# Interface variants of a minibinder against a Microviridae nonstructural protein

The starting design was an 80-residue helical minibinder that lay with its second helix against a nonstructural protein from Microviridae, or possibly one domain of it. All structures and binding effects described here were computed, and none was measured.

Target sequence: MKKVYYAVYDRKAELFSAPFLEIKDGTAIRAIQDLVVNSPDHAFAKHPSDFSLHKLGEFDDVSGVITGQMPEKLQEIENLVGE

Starting design: SYEERRARFIAALDAGLAALSELVVQIKASGGAERDDLEFQLYVQGGSLADEAEVRLEELGAPEVRRDFRRRKPSIFKQA

Predicted starting complex, target first:
């Protein structure tokens, strides 16, 4: 099964988070949405304009091959939160 | 065999749920940036477990295994 590497960029710190794996973009997006709804004190909920979600590459769990790419911005975190 | 694949899937699911339960324990003992990181890990890993289980249920093609997974989906995302 192929999985996708994602990370959240913090534009104030100018750093990407540690990467994490999900099987598709929708799963990564839903994880952030659920986090923000259920943890309003979390940095993503308090400062959503500081963060963006990026795709970094893929991982094939059969071969063990990691394929990287230039970071591709998928979403601004502020677009995943309601006011 | 089907029975061996089913048994390995159920064991993997139980291990994944145990890992999520351990994260909840760690979150309750944490604060600040560490808690932020652990909370994010919880939702990332929870989503991964659910989606991976759905893929494996499709591969097994067993309606009763799908029904068991849906009933066992953890409520640990509901923080008290």
């Amino acid at each position: 099964m192929k999985k996708v590497y994602y990370a959240v960029y913090d534009r104030k710190a100018e750093l990407f988070s540690a990467p994490f794996l999900e099987i598709k973009d929708g799963t990564a997006i839903r994880a952030i949405q659920d986090l923000v709804v259920n943890s309003p004190d979390h940095a993503f909920a308090k400062h959503p304009s500081d963060f963006s979600l990026h795709k970094l590459g893929e991982f094939d769990d059969v071969s063990g091959v990691i394929t990287g790419q230039m970071p591709e911005k998928l979403q601004e975190i502020e677009n995943l939160v309601g006011e | 065999s089907y029975e061996e694949r089913r048994a390995r899937f159920i064991a993997a699911l139980d291990a994944g749920l145990a890992a999520l339960s351990e994260l909840v324990v760690q979150i309750k003992a944490s604060g600040g940036a560490e808690r932020d990181d652990l909370e994010f890990q919880l939702y990332v890993q929870g989503g991964s477990l659910a989606d991976e289980a759905e893929v494996r249920l499709e591969e097994l093609g067993a309606p009763e295994v799908r029904r068991d997974f849906r009933r066992r989906k953890p409520s640990i995302f509901k923080q008290a």

At one end of the interface, binder D36 hydrogen-bonded to target H42 and A43. Binder F40 sat in a hydrophobic pocket formed by target V8, F20, I32, L35 and F44, while binder Y43 lay along target A31, D34, L35 and N38, and binder V44 covered target F20. Farther along, binder S48 hydrogen-bonded to the target strand at L21 and E22, binder D51 met target I23 and T27, and binder V55 reached target M1.

Each step applied one or more swaps to the running best and was compared with it. Swaps always name binder residues.

## The polar ends and flanks of the contact helix

Step 1, D51->S, replaced an aspartate that touched target I23 and hydrogen-bonded to target T27. Predicted binding was stronger, and the swap was kept. The serine retained only the contact with target I23, so the benefit may have come from removing a negative charge near target E22.

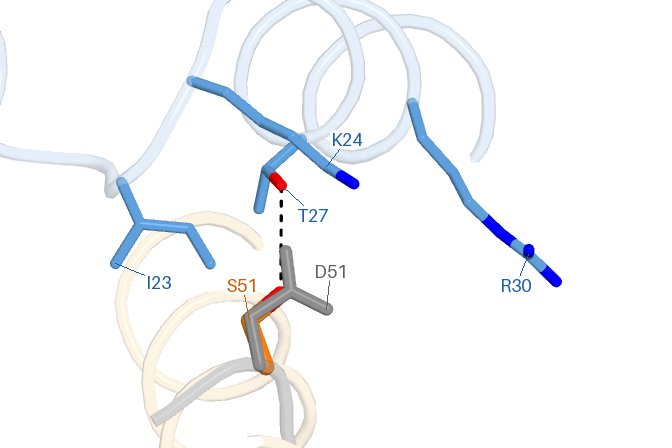
D51->S, with the old side chain in gray, the new one in orange, and target I23, K24, T27 and R30 in blue. Only one of the repeated predictions is pictured each time, with dashes for its possible hydrogen bonds; the text follows the consensus of the predictions, so the two can differ.

Step 2, D36->E, lengthened the aspartate that engaged target H42 and the backbone of target A43. Predicted affinity fell sharply, and the swap was dropped. The binder could no longer be placed reliably, suggesting that these hydrogen bonds depend on the reach of aspartate as well as its chemistry.

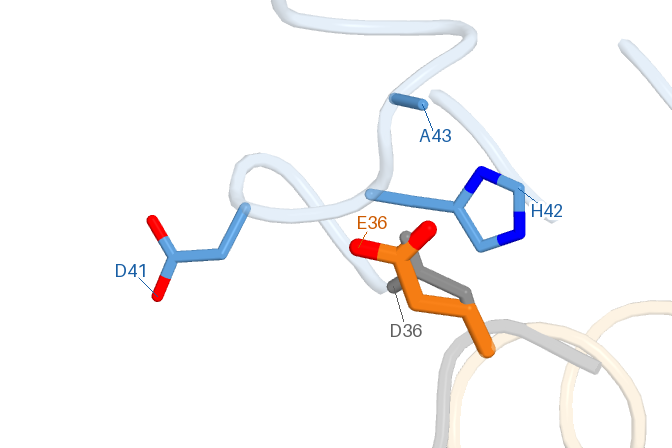
D36->E beside target D41, H42 and A43.

In step 3, E39->Y altered a glutamate that only grazed target L35, S39 and H42. Predicted binding was far weaker, so glutamate stayed. No dependable binding mode emerged, and the light original contacts do not explain so large a loss.

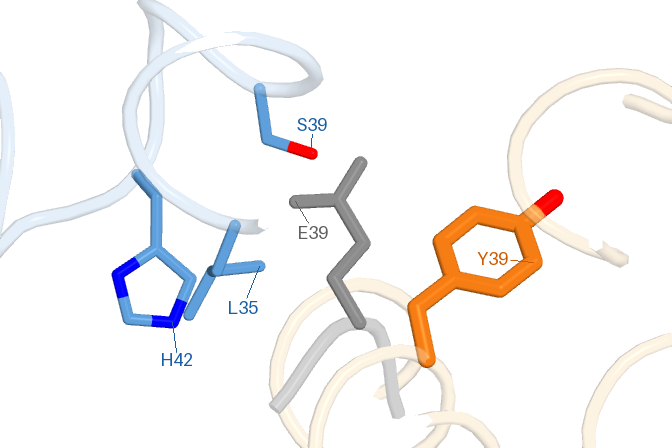
E39->Y near target L35, S39 and H42.

Step 4 paired Y43->K with S48->Y. The tyrosine had rested on target D34, L35 and N38, and the serine's backbone had bonded to target E22. The pair was rejected after a large fall in predicted affinity. The complex was poorly defined; either losing an aromatic surface or crowding the target strand could have been responsible.

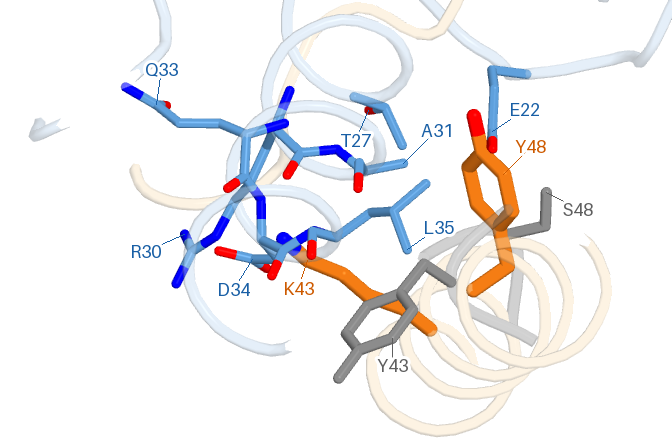
Y43->K and S48->Y laid onto the earlier design's pose, with target E22, A31, D34 and L35.

## The hydrophobic pocket and its surroundings

Step 5 combined F40->V, at the residue filling the pocket, with K78->H, at a lysine that skimmed target N38. Predicted binding was much weaker, and neither swap was retained. Valine still reached target F20, L35 and F44 but lost target V8, S17 and I32, and the histidine made no lasting contact. An underfilled pocket is the likelier cause, although the swaps were not separated.

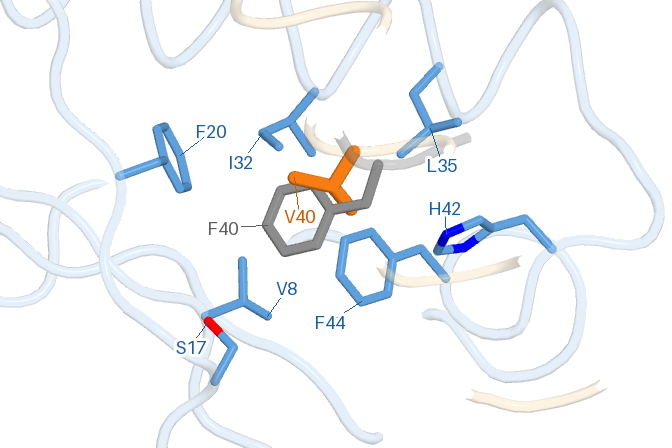
F40->V among target V8, S17, F20, I32, L35 and F44.

Step 6, G47->A, added a methyl group where glycine had scarcely met target E22 and T27. Predicted affinity rose, and this variant became the running best. Alanine rested against target A31, probably filling a small gap, and may also have steadied the binder helix.

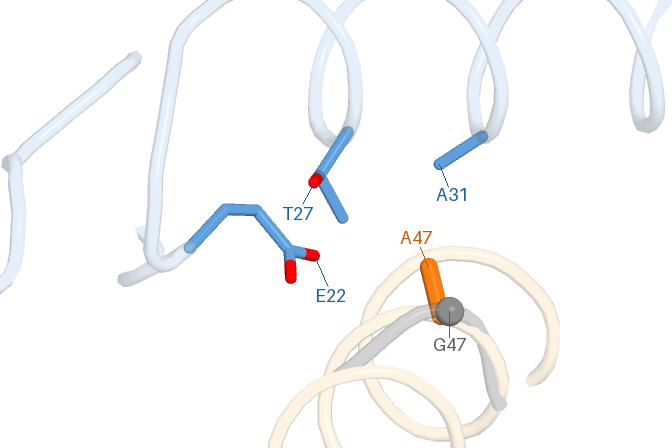
G47->A with target E22, T27 and A31.

Step 7 introduced F40->Y in the pocket and R70->Q at a third-helix position without steady target contact. Predicted binding strengthened, and both were carried forward. Tyrosine kept most of the pocket contacts and added hydrogen bonds to target S17 and the backbone of target A18. Elsewhere, binder E39 met target H42 and binder S51 bonded to target E22. The new hydroxyl plausibly suited the pocket's polar rim, though a contribution from the glutamine, still off the interface, cannot be excluded.

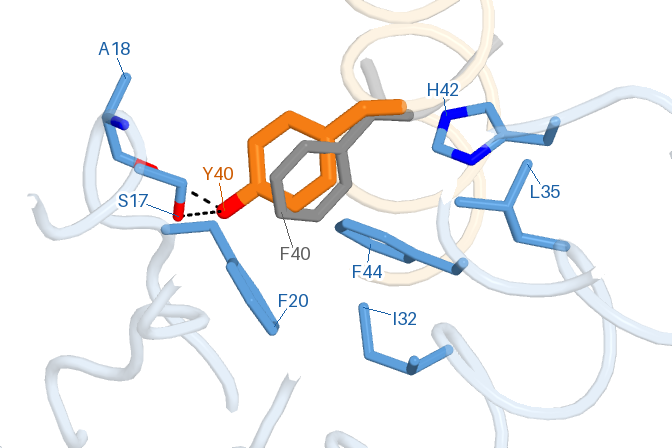
F40->Y among target S17, A18, F20, I32, L35 and F44.

Step 8 made D36->S, Y40->I and Y43->L, changing the residues that engaged target H42 and A43, the pocket, and the target helix around L35, respectively. Predicted affinity dropped steeply, and the set was discarded. No reliable arrangement was found, perhaps because two rings and several hydrogen-bonding groups were removed at once.

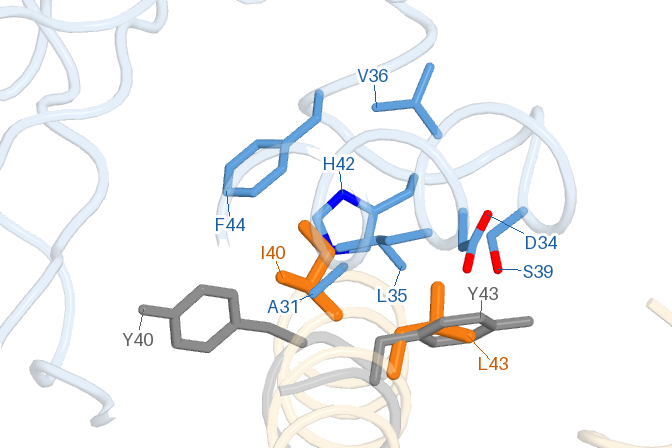
Y40->I and Y43->L laid onto the earlier design's pose, with target D34, L35, H42 and F44.

## Along the target's strand and loops

In step 9, S51->H replaced the serine that bonded to target E22 and touched target I23. Predicted binding was weaker, and serine remained. Histidine still touched target I23 but lost the hydrogen bond, and binder V55 parted from target M1. The larger side chain may have kept this end of the helix from settling.

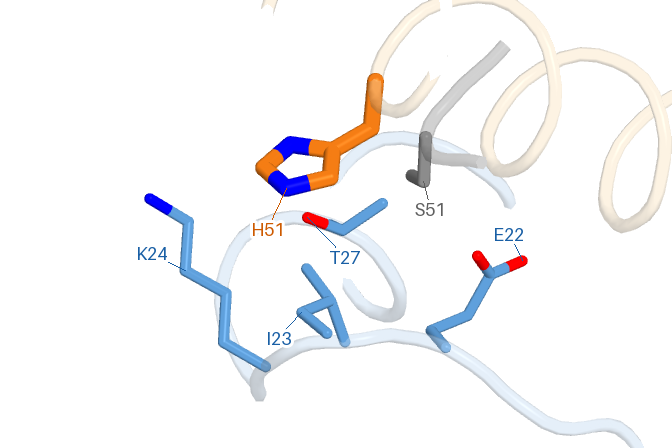
S51->H beside target E22, I23, K24 and T27.

Step 10 brought together D36->Y, Y40->W and S51->T, at residues bonded respectively to target H42 and A43, target S17 and A18, and target E22. Predicted affinity fell a long way, and none was adopted. The binder's placement became uncertain. Excess bulk at the loop or in the pocket is a possible cause, but no single swap can be blamed.

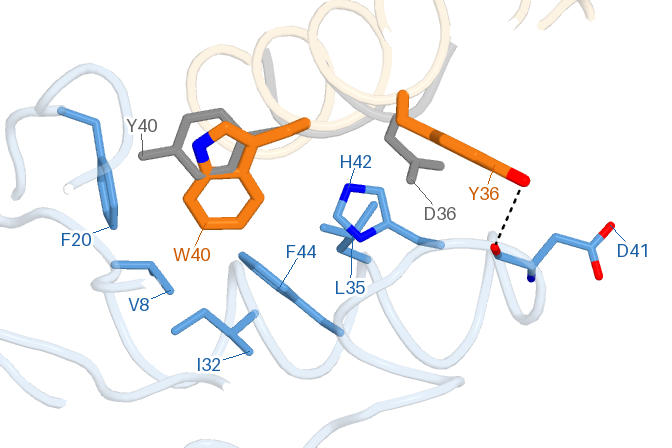
Y40->W and D36->Y with target V8, F20, I32, L35, H42 and F44.

Step 11, D37->E, extended an aspartate that had no persistent target contact. Predicted binding was essentially unchanged, and the running best stood. Glutamate merely brushed target A18, apparently too lightly to matter.

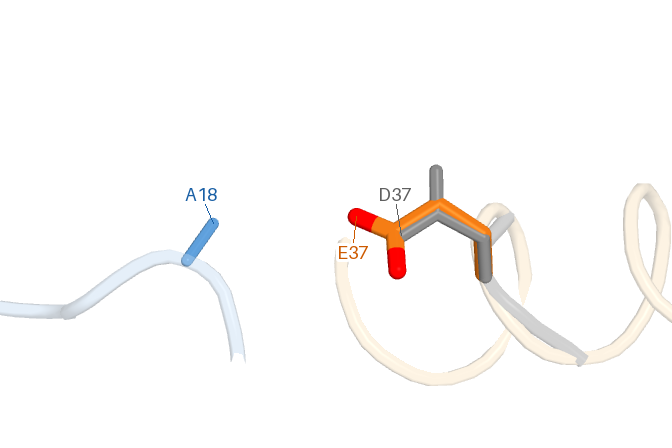
D37->E near target A18.

Step 12 comprised D36->Y, Y43->M and V44->W. The aspartate had held target H42 and A43, the tyrosine had covered target D34, L35 and N38, and the valine had touched target F20. Much weaker predicted binding ruled the variant out. With no well-defined complex to inspect, lost loop bonds and crowding by the new rings remain only possible explanations.

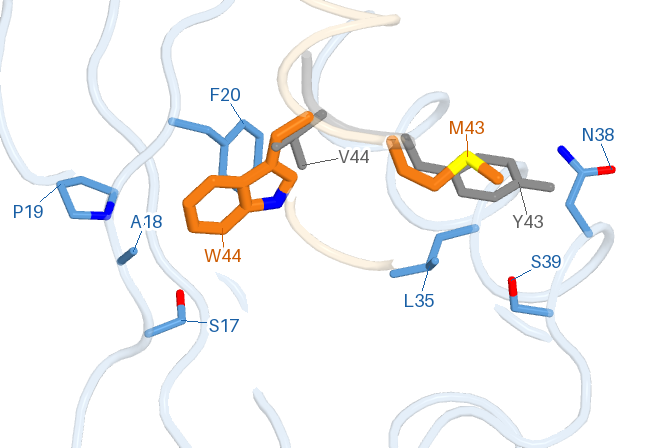
Y43->M and V44->W with target S17, A18, F20, L35 and N38.

Step 13, V44->I, slightly enlarged the residue lying on target F20. Predicted affinity held about level, so valine stayed. Isoleucine met the same partner and no other, suggesting that the extra carbon was tolerated but added little.

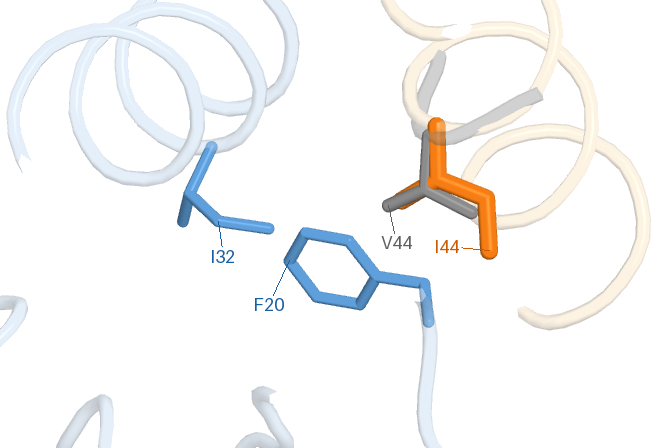
V44->I with target F20 and I32.

Step 14 applied D36->G and E39->D to two residues contacting target H42, and S51->D to the serine bonded to target E22. Predicted binding weakened greatly, and all were dropped. The binder had no trustworthy position. Glycine cannot supply the side-chain bond to target A43, and step 1 had already disfavored aspartate at binder position 51, so both may have contributed.

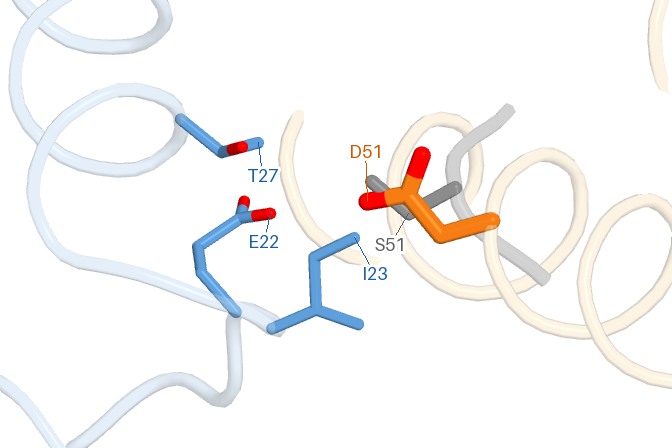
S51->D beside target E22, I23 and T27.

In step 15, E39->F replaced the glutamate resting on target H42. Predicted affinity hardly moved, and the swap was not taken up. Phenylalanine made only glancing contact with target L35, S39 and H42. Ring size alone therefore seems not to explain step 3; the tyrosine hydroxyl or the different surrounding sequence may have mattered.

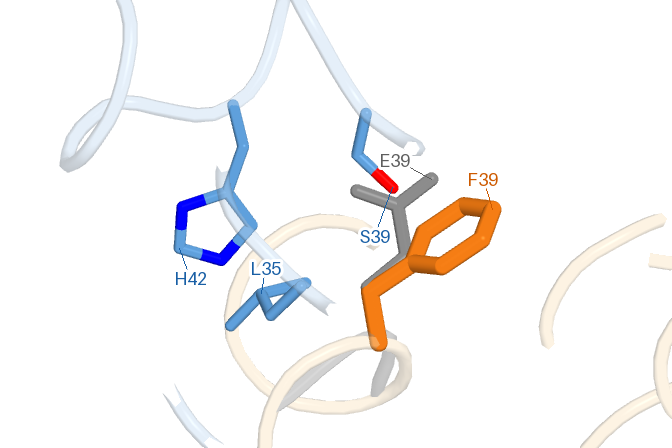
E39->F near target L35, S39 and H42.

## The periphery and center of the binding face

Step 16 made L38->A, L57->S and R66->L, all at positions lacking steady target contact. Predicted affinity rose, and all three entered the running best. The new residues also stayed off the target, but binder S48 regained a hydrogen bond to the backbone of target L21. A subtle shift in the binder's fold is possible, though direct contacts do not explain the gain.

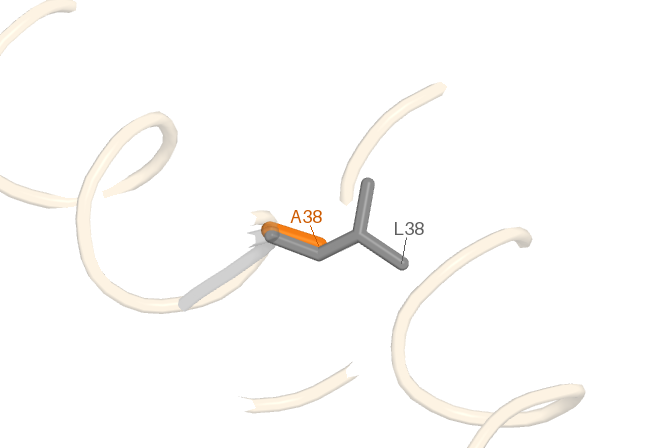
L38->A, with no target residue close enough to be drawn.

Step 17 combined D36->S, Q41->I and V55->M. The aspartate had bonded to target H42 and A43, the glutamine had grazed target A18, and the valine had touched target M1. Predicted binding was far weaker, and the running best was unchanged. Serine kept its backbone bond to target H42 but lost the packing there and the bond to target A43. Isoleucine made no stable contact, while methionine added target I23. The loosened hold on the loop probably mattered, although it was not isolated.

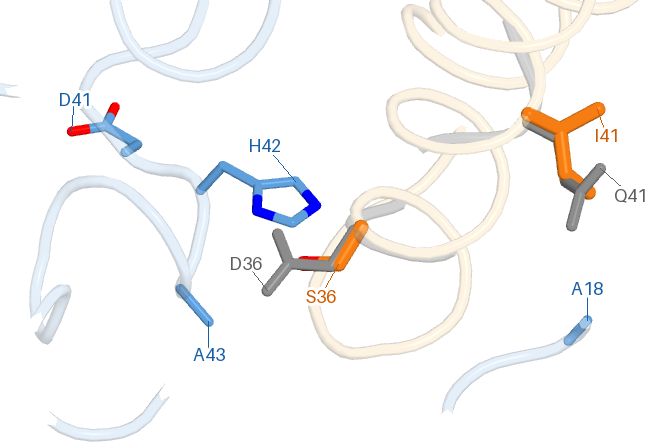
D36->S and Q41->I with target A18, D41, H42 and A43.

Step 18 joined Y43->N, at the ring covering target D34, L35 and N38, with V44->F, at the valine on target F20. A large fall in predicted affinity followed, and the pair was set aside. Asparagine bonded to the backbone of target A31 and L35, and phenylalanine additionally reached target A31 and I32. However, binder Y40 lost target I32 and L35, suggesting that the new contacts came at the pocket's expense.

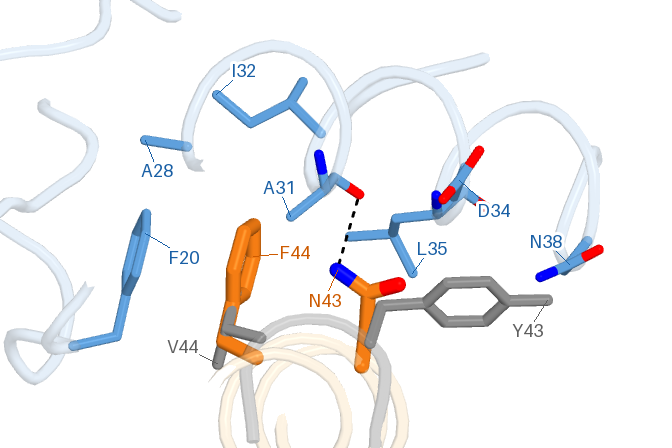
Y43->N and V44->F among target F20, A31, I32, D34, L35 and N38.

Step 19, Y43->M, changed that same tyrosine on the target helix alone. Predicted binding was weaker, so tyrosine was retained. Methionine touched target D34 and L35 but not N38, consistent with a broad ring covering this surface better than a flexible chain.

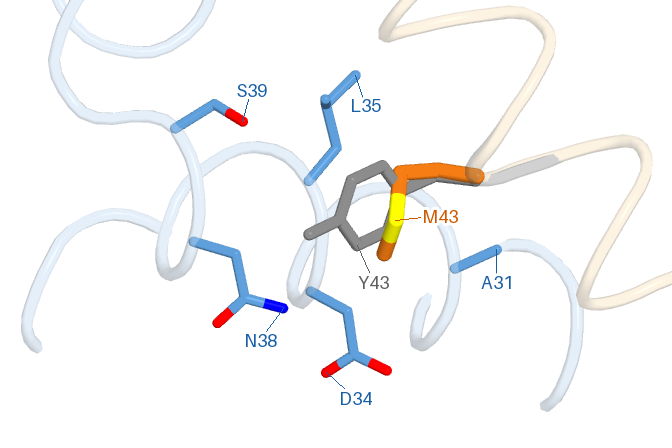
Y43->M beside target A31, D34, L35, N38 and S39.

## The interface as a whole

The best design overall came from step 16 and carried L38->A, F40->Y, G47->A, D51->S, L57->S, R66->L and R70->Q. Its predicted binding was far stronger than that of the starting design. Its interface was modelled with confidence and included a salt bridge between binder E52 and target K3.

Final design: SYEERRARFIAALDAGLAALSELVVQIKASGGAERDDAEYQLYVQGASLASEAEVRSEELGAPEVLRDFQRRKPSIFKQA

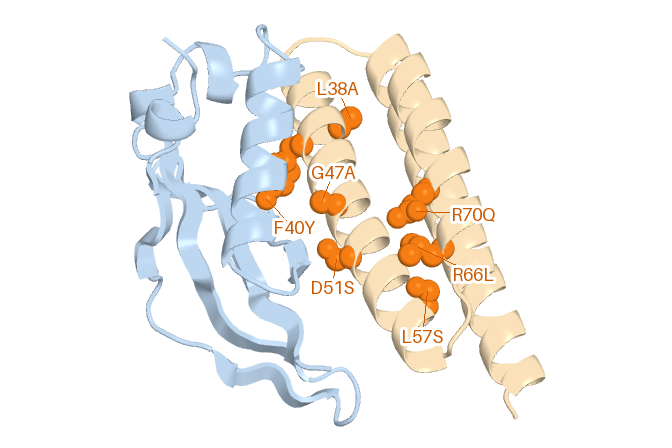
The final complex, with the target in pale blue, the binder in pale orange, and side chains that differ from the start as orange spheres.

The predictions favored a helix anchored by binder positions 36, 40 and 43. Position 36 was best served by aspartate against target H42 and A43, position 40 by a tyrosine that filled the pocket and bonded to its rim, and position 43 by a tyrosine spanning target D34, L35 and N38. Around these anchors, the preferred binder side chains were modest in size: valine or isoleucine at 44, alanine at 47, and serines at 48 and 51 along the target strand. Binder position 39 accepted glutamate or phenylalanine, although tyrosine fared badly in an earlier background.

The predictions disfavored even a conservative replacement of binder D36, loss of the ring at binder position 43, and aspartate or histidine at binder position 51. Variants with valine, isoleucine or tryptophan at binder position 40, or aromatic residues at 44 or 48, also had far weaker predicted binding, though those swaps were only tried alongside others.